The target is a DUF4878 domain-containing protein from Chryseolinea.

Target sequence: MRYFLQILTITTAFILFSCGSDSPEGTVKQFLKNIDNFEHDKAEACITENYRESLDNVKKASAGWSESKKETYKKVAKPYNILLKEKTDSTASVFVGLDTDGGMPMRTMFLLKKRNGRWLIDKSEEQF

Starting binder sequence: SKLKEVGRELFFYALDNPELIELINVALDGDSPDALEKIKEILSKASEKAKEMYEKVKEVVNQ

In silico complex, binder last:
Amino acid sequence: MRYFLQILTITTAFILFSCGSDSPEGTVKQFLKNIDNFEHDKAEACITENYRESLDNVKKASAGWSESKKETYKKVAKPYNILLKEKTDSTASVFVGLDTDGGMPMRTMFLLKKRNGRWLIDKSEEQF
Amino acid sequence: SKLKEVGRELFFYALDNPELIELINVALDGDSPDALEKIKEILSKASEKAKEMYEKVKEVVNQ
Repeated sequence: MRYFLQILTITTAFILFSCGSDSPEGTVKQFLKNIDNFEHDKAEACITENYRESLDNVKKASAGWSESKKETYKKVAKPYNILLKEKTDSTASVFVGLDTDGGMPMRTMFLLKKRNGRWLIDKSEEQF
Repeated sequence: SKLKEVGRELFFYALDNPELIELINVALDGDSPDALEKIKEILSKASEKAKEMYEKVKEVVNQ
């Protein structure tokens, strides 16, 4: 039991290093890519523990989806508009919008923290 | 196919609005024969908090 927990901790650290971006906007881009490919373990490497509940909600939304439904989701996907808004040595904010032609665009501000030299998503806020 | 696009646009709102999950799923199945009736039923139960998002869905459904 103890060695299983130690092995899991080491594996989690490798996942965190594999969400590899030196920039806040790069982390957000990788997070969204991982979500859109239903690679939730990789998406978890892009976030802090404070954002885990939010990731869990997305996991619930797609839980039990057939391959056909996942393909529908990918087929209607649109390019993200990703823009760095603010950055300090330890915090950042990144805006994301869907590039639509007048529909109901997604608009989200991601708030990030720098931990151990890596940018991680800590919060998000909808921007209607 | 517009209903499916709305479902895709709403998906990331599930990050902080888990009450939208059912609506998102029905919208993504938008070619289903009973999708519009299911959406109307979901909208009749909509909370005040999500009302603004549901009004946007109504606009698409009624076009």

All structures and effects described here are model predictions, and none has been tested experimentally.

The first trial, K4Q+D16M+K49R, seems to help predicted binding and becomes the baseline. On the binder's first helix, Q4 keeps the old lysine's contact with target T72. D16 hydrogen-bonds to target S54 and S124 but puts a negative charge beside E126; methionine gives up those bonds and lies against that glutamate. On helix 4, R49 forms a salt bridge to E126 that K49 did not. Trading repulsion for attraction is a plausible explanation, though no single mutation can take the credit.

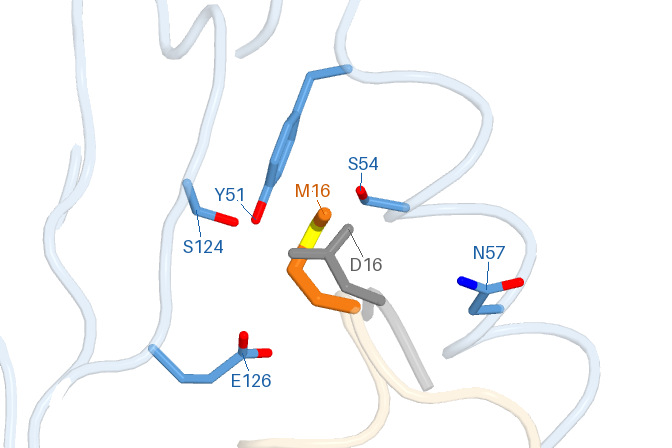
D16M near target S54, S124 and E126, with the old side chain gray, the new one orange and target residues blue. Throughout, dashed lines are the polar contacts of just the one model drawn; the description keeps to bonds found in a majority of the models.

In trial 2, L15T+R49S+E52D is predicted to diminish affinity. Binder L15 reaches target F31, Y51 and F110, and the shorter threonine loses these aromatic neighbors while staying against S54 and V58. Serine at 49 forfeits the bridge to target E126, and D52 loses a marginal contact with F128. Either of the first two changes could account for the decline.

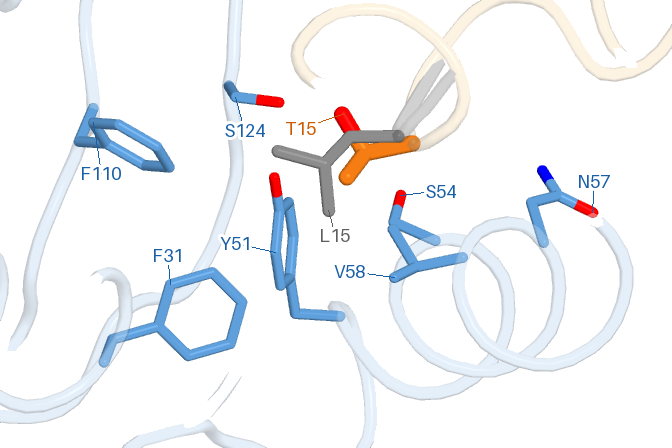
L15T among target F31, Y51, S54, V58 and F110.

According to the prediction, the M16R+P18S+I21V variant of trial 3 binds far worse than the baseline. The original residues meet target E126, N57 and the K60/A61 pair, respectively. The variant cannot be placed reliably on the target, so there are no new contacts to read. Losing the loop proline or shortening I21 on helix 2 might loosen the binder, but the cause is unresolved.

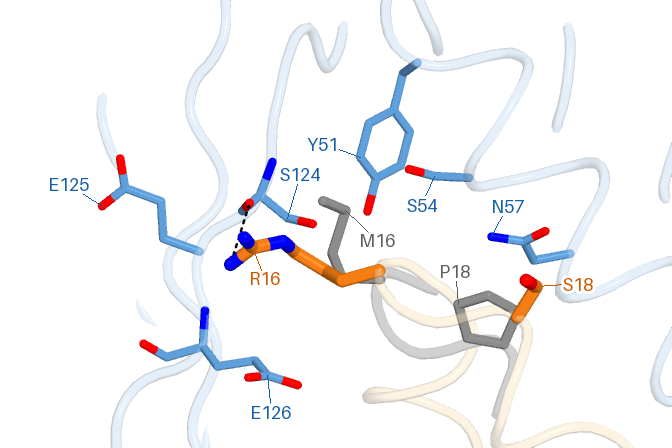
M16R and P18S near target S54, N57, S124 and E126.

Trial 4, E5Q+M16N+K56F, comes out at predicted parity, and the baseline stays. Q5 loses the salt bridge to target K78, F56 keeps target M106 but not F128, and the bridge from binder R49 also disappears. Meanwhile, N16 hydrogen-bonds to target S54, S124 and E126. These gains and losses may cancel, or each may matter little.

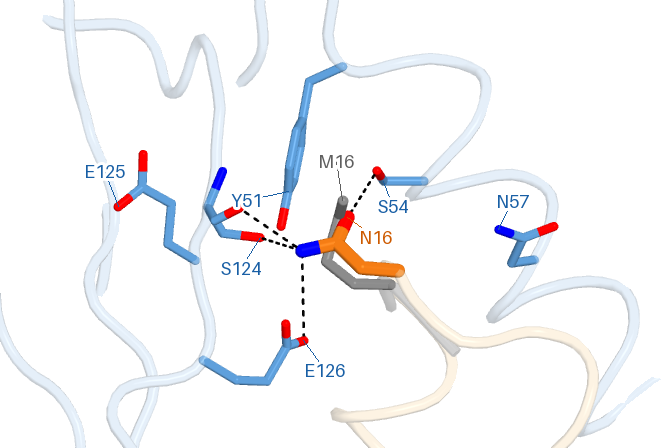
M16N beside target S54, S124 and E126.

The K56Y change in trial 5 seems to hurt modelled binding badly. The lysine on helix 4 lies along target M106 and F128, whereas the tyrosine variant has no dependable bound arrangement. Ring size alone is a poor explanation, since phenylalanine was tolerated here alongside other mutations. The hydroxyl could be responsible, but there are no contacts to check that against.

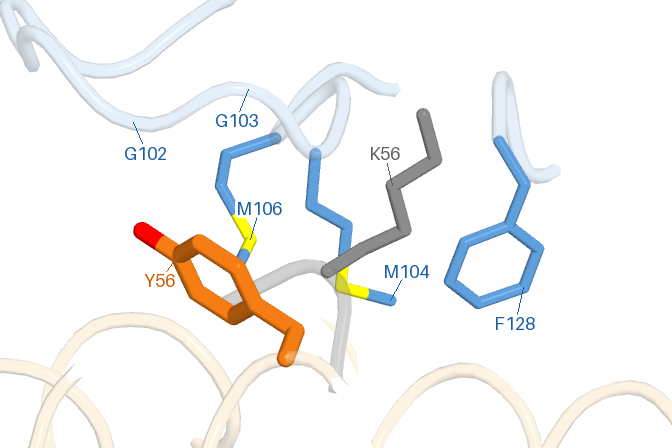
K56Y near target M104, M106 and F128.

In trial 6, A14S is predicted to enhance affinity greatly, and it joins the baseline. Near the end of helix 1, alanine only grazes target N57, and serine brushes N57, V58 and A61. The hydroxyl might settle the helix end or its local packing, but such faint contacts do not explain so large an effect.

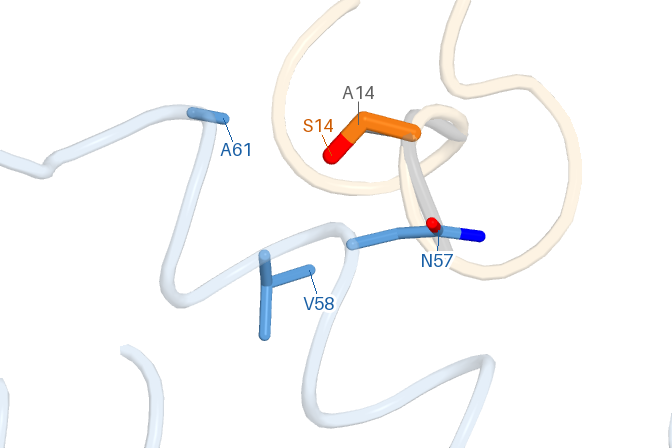
A14S beside target N57, V58 and A61.

According to the prediction, R8M in trial 7 binds much more weakly than the baseline. This helix 1 arginine forms a salt bridge with target D36, hydrogen-bonds to Y80 and lies across Y73, V76 and A77. Methionine retains only Y73 and V76, and the nearby bridge from binder E5 to target K78 goes too. A long nonpolar chain apparently cannot replace the charged, hydrogen-bonding tip.

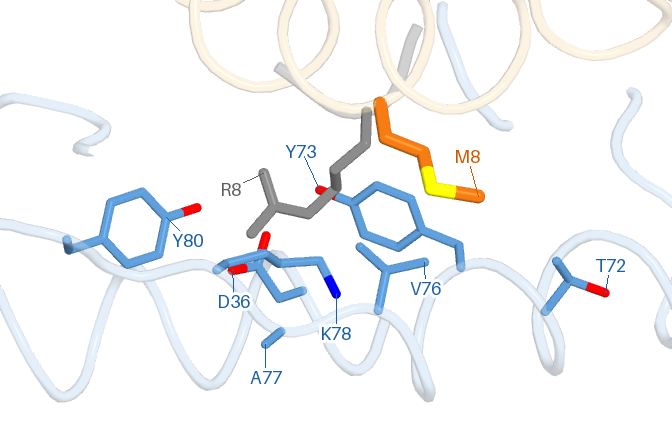
R8M among target D36, Y73, V76, A77 and Y80.

Trial 8, E9I, gives a predicted affinity gain and is carried forward. Both side chains touch target L98 from helix 1, but isoleucine offers it a hydrocarbon surface without a carboxylate that prefers water. That better match probably contributes. Elsewhere, binder R8 gains a hydrogen bond to target Y73, and binder Y13 shifts from target E126 to F128.

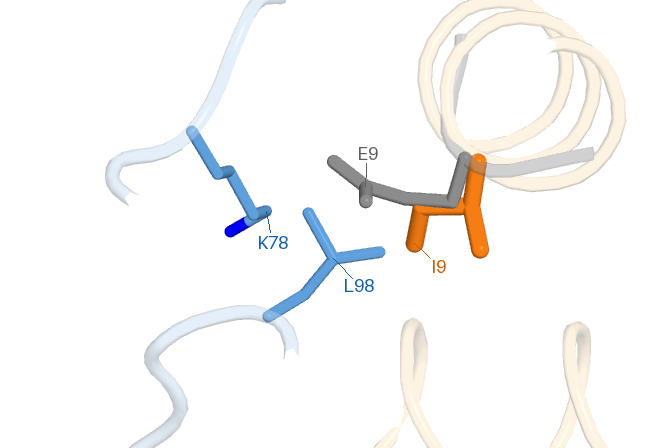
E9I near target K78 and L98.

The I9E+S14A+R49K combination in trial 9 seems to hurt predicted binding severely. All three positions revert to their starting residues. Glutamate again faces target L98, A14 lacks the backbone hydrogen bond to target N57 that S14 makes in the current baseline, and K49 only skims E126 and F128, both of which arginine engages. The result agrees with the earlier gains without apportioning them.

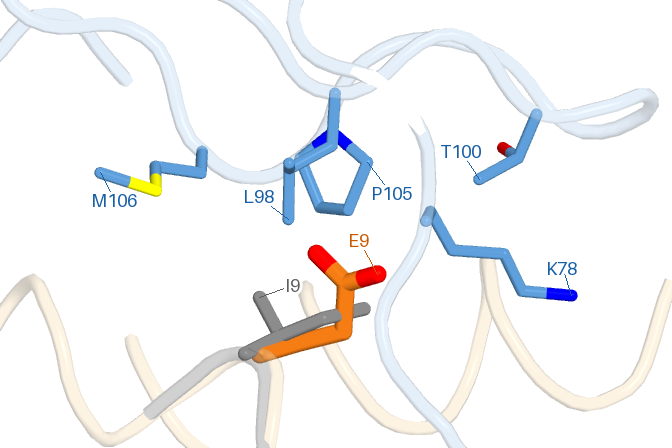
I9E near target K78, L98 and T100.

In trial 10, L15V is predicted to diminish affinity sharply. Valine preserves the backbone hydrogen bonds to target S54 and N57 and the contact with V58, but no longer reaches F31. Binder F12 also loses target F110. Being hydrophobic is apparently not enough here: leucine's extra reach seems to matter, and valine's branching close to the backbone also suits a helix less well.

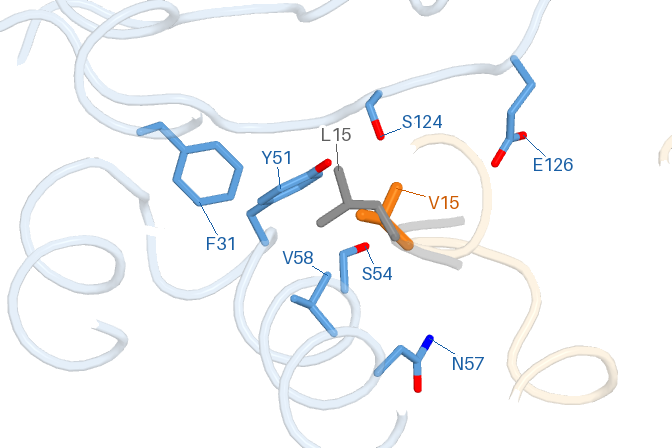
L15V among target F31, S54, N57 and V58.

According to the prediction, the M53R variant of trial 11 binds far worse than the baseline. Arginine keeps methionine's contact with target F128 and adds a salt bridge to E126. However, binder R49, one helical turn away, loses its hold on F128. Two arginines may crowd and repel each other here, so an extra salt bridge need not pay off.

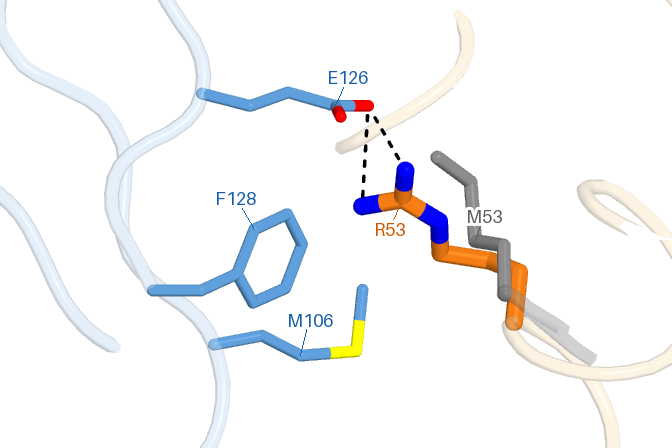
M53R beside target M106, E126 and F128.

Trial 12, L15K, brings a large predicted affinity loss. Lysine touches target V58 and F110 and bridges to E126, but gives up F31 and the backbone hydrogen bond to S54. Binder F12 also loses target L32 and F110. Length alone does not satisfy this site, probably because a charge is costly among its nonpolar side chains.

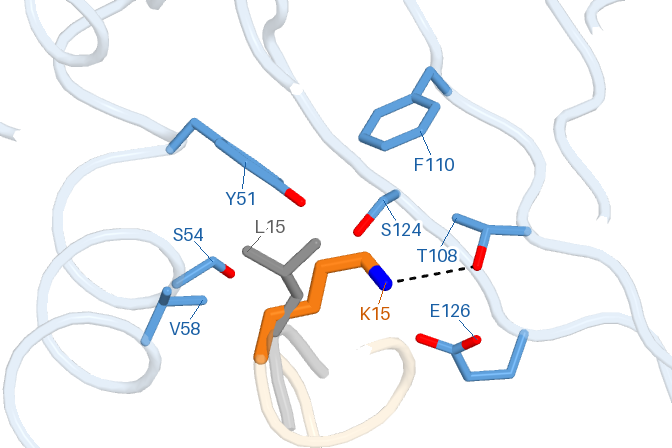
L15K near target S54, V58, F110 and E126.

The F11V+I21Y+M53F set in trial 13 seems to hurt greatly in the model. In the baseline, F11 nestles among target V58, A61, S62, W65 and Y73, while I21 meets K60 and A61, and M53 meets F128. No trustworthy complex emerges for the variant. Removing the well-surrounded F11 ring is an obvious suspect, though either added ring could also fit badly.

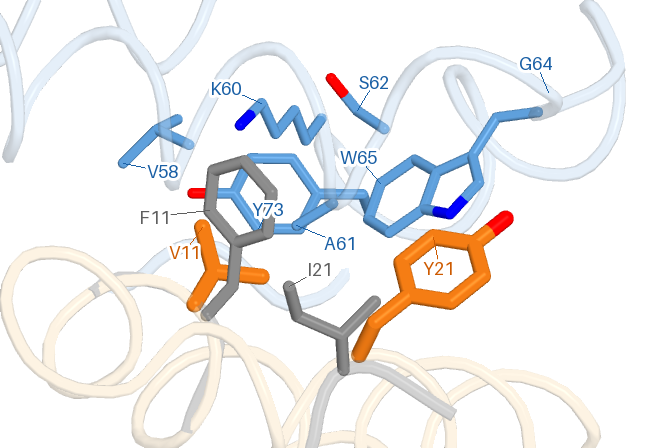
F11V and I21Y near target V58, K60, A61, W65 and Y73.

In trial 14, S14A+R49K+V60Y is predicted to diminish affinity. A14 again lacks the backbone bond to target N57, and K49 keeps the E126 bridge but loses F128. On helix 4, tyrosine extends valine's contact with target T100 to include P105. That added surface does not make up for whatever the reversions cost, and its own effect is unknown.

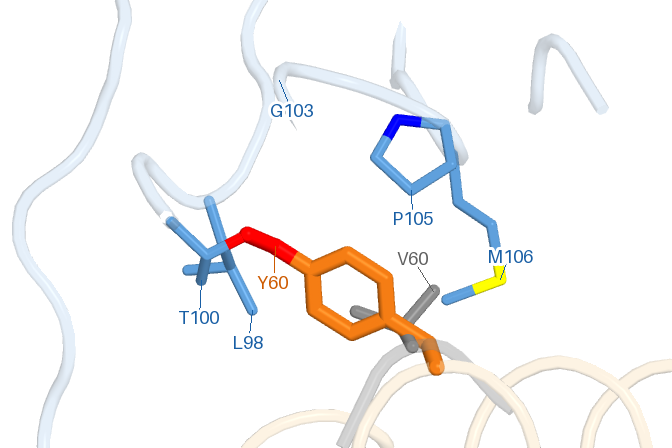
V60Y near target T100, P105 and M106.

According to the prediction, E5N+L15S+I24L in trial 15 binds far more weakly than the baseline. N5 loses the salt bridge to target K78, S15 loses F31 and V58, and L24 on helix 2 only glances off target W65, which isoleucine rests against. Shrinking position 15 fits the earlier losses there, although the other mutations may contribute.

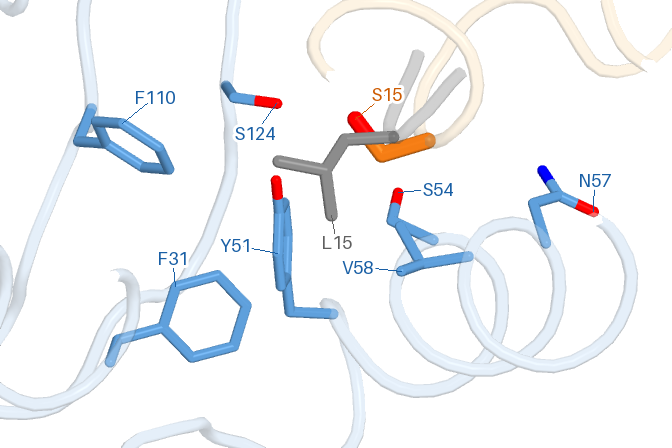
L15S among target F31, S54, N57 and V58.

Trial 16, P18Q, yields a predicted affinity loss. Proline sits against target N57 from the loop between helices 1 and 2, whereas glutamine makes only fleeting contact with N57 and K60. Proline's ring restricts the backbone, so it may hold the turn in shape as well as supplying a contact.

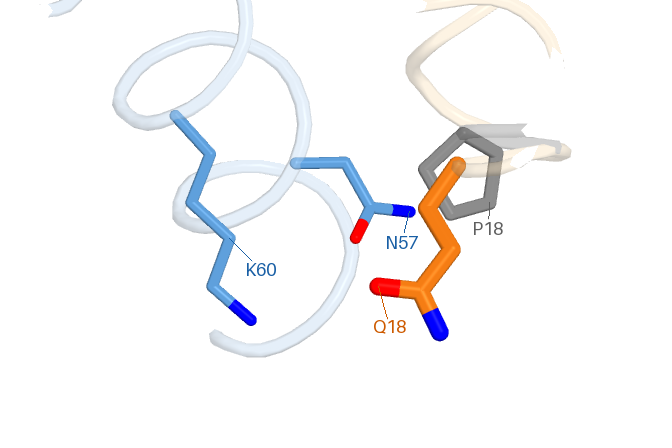
P18Q beside target N57 and K60.

The M16Q change in trial 17 seems to do little to predicted binding, and methionine stays. Glutamine exchanges packing against target S124 and E126 for hydrogen bonds to S54 and S124, while binder R49 lets go of target F128. Together with the asparagine variant, this suggests that position 16 accepts neutral side chains, whether polar or nonpolar.

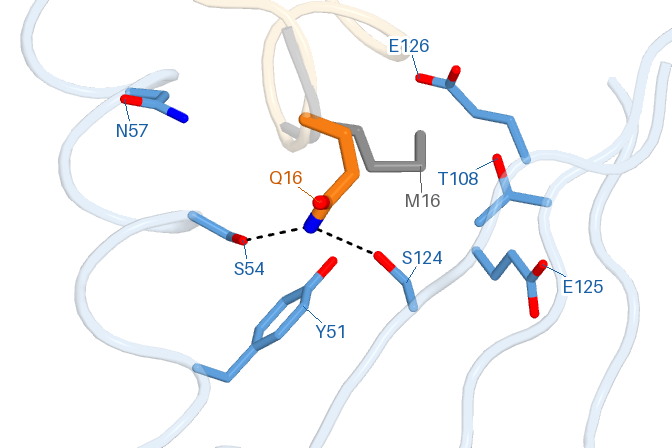
M16Q near target S54, S124 and E126.

In trial 18, R49F is predicted to diminish affinity greatly. The ring still touches target F128, but it can make neither the salt bridge to E126 nor the hydrogen bond to the F128 backbone. Arginine's polar end therefore looks valuable, although trials 4 and 17 show that its individual contacts can lapse without a net penalty.

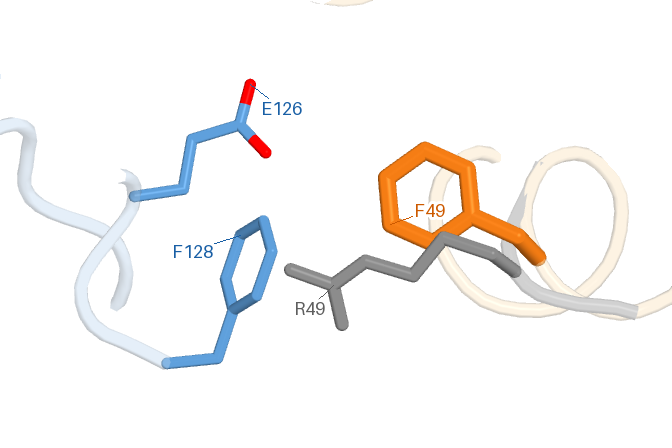
R49F beside target E126 and F128.

The best design is the baseline from trial 8, carrying K4Q+E9I+A14S+D16M+K49R. It has a confidently modelled interface and is predicted to bind far better than the starting binder.

Final binder sequence: SKLQEVGRILFFYSLMNPELIELINVALDGDSPDALEKIKEILSKASERAKEMYEKVKEVVNQ

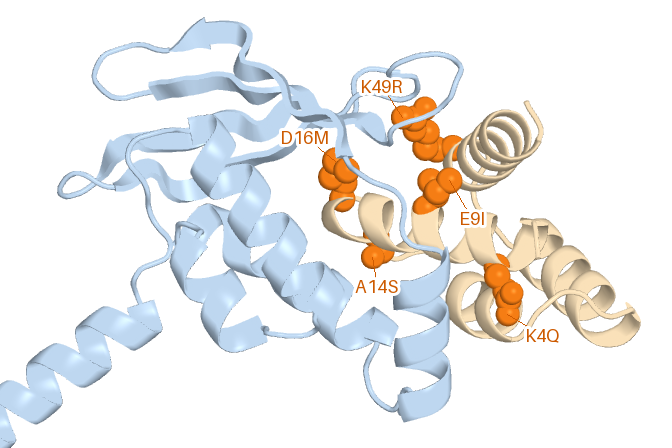
The whole final complex, with the target pale blue, the binder pale orange and side chains that differ from the start as orange spheres.

The predictions favor a binder whose first helix carries most of the interface. They favor arginine at 8 for target D36, Y73 and Y80, a nonpolar residue such as isoleucine at 9 for target L98, and leucine at 15 to reach target F31. Serine at 14 is strongly preferred to alanine, for unclear reasons. Binder F11 and F12 meet the hydrophobic patches around target W65 and Y80, respectively, though neither is tested alone. Position 16 does well with neutral methionine or glutamine, and the loop prefers proline at 18.

Helix 2 adds contacts with target W65 and K69. On helix 4, the predictions favor arginine at 49 for target E126 and F128, with methionine at 53 and lysine at 56 alongside. They argue against shortening or charging position 15, removing the polar tip at 8 or 49, returning glutamate to 9, or placing tyrosine at 56. They also discourage adding positive charge at 53 simply to pair with target E126: the new salt bridges from 15 and 53 both come with much weaker predicted binding.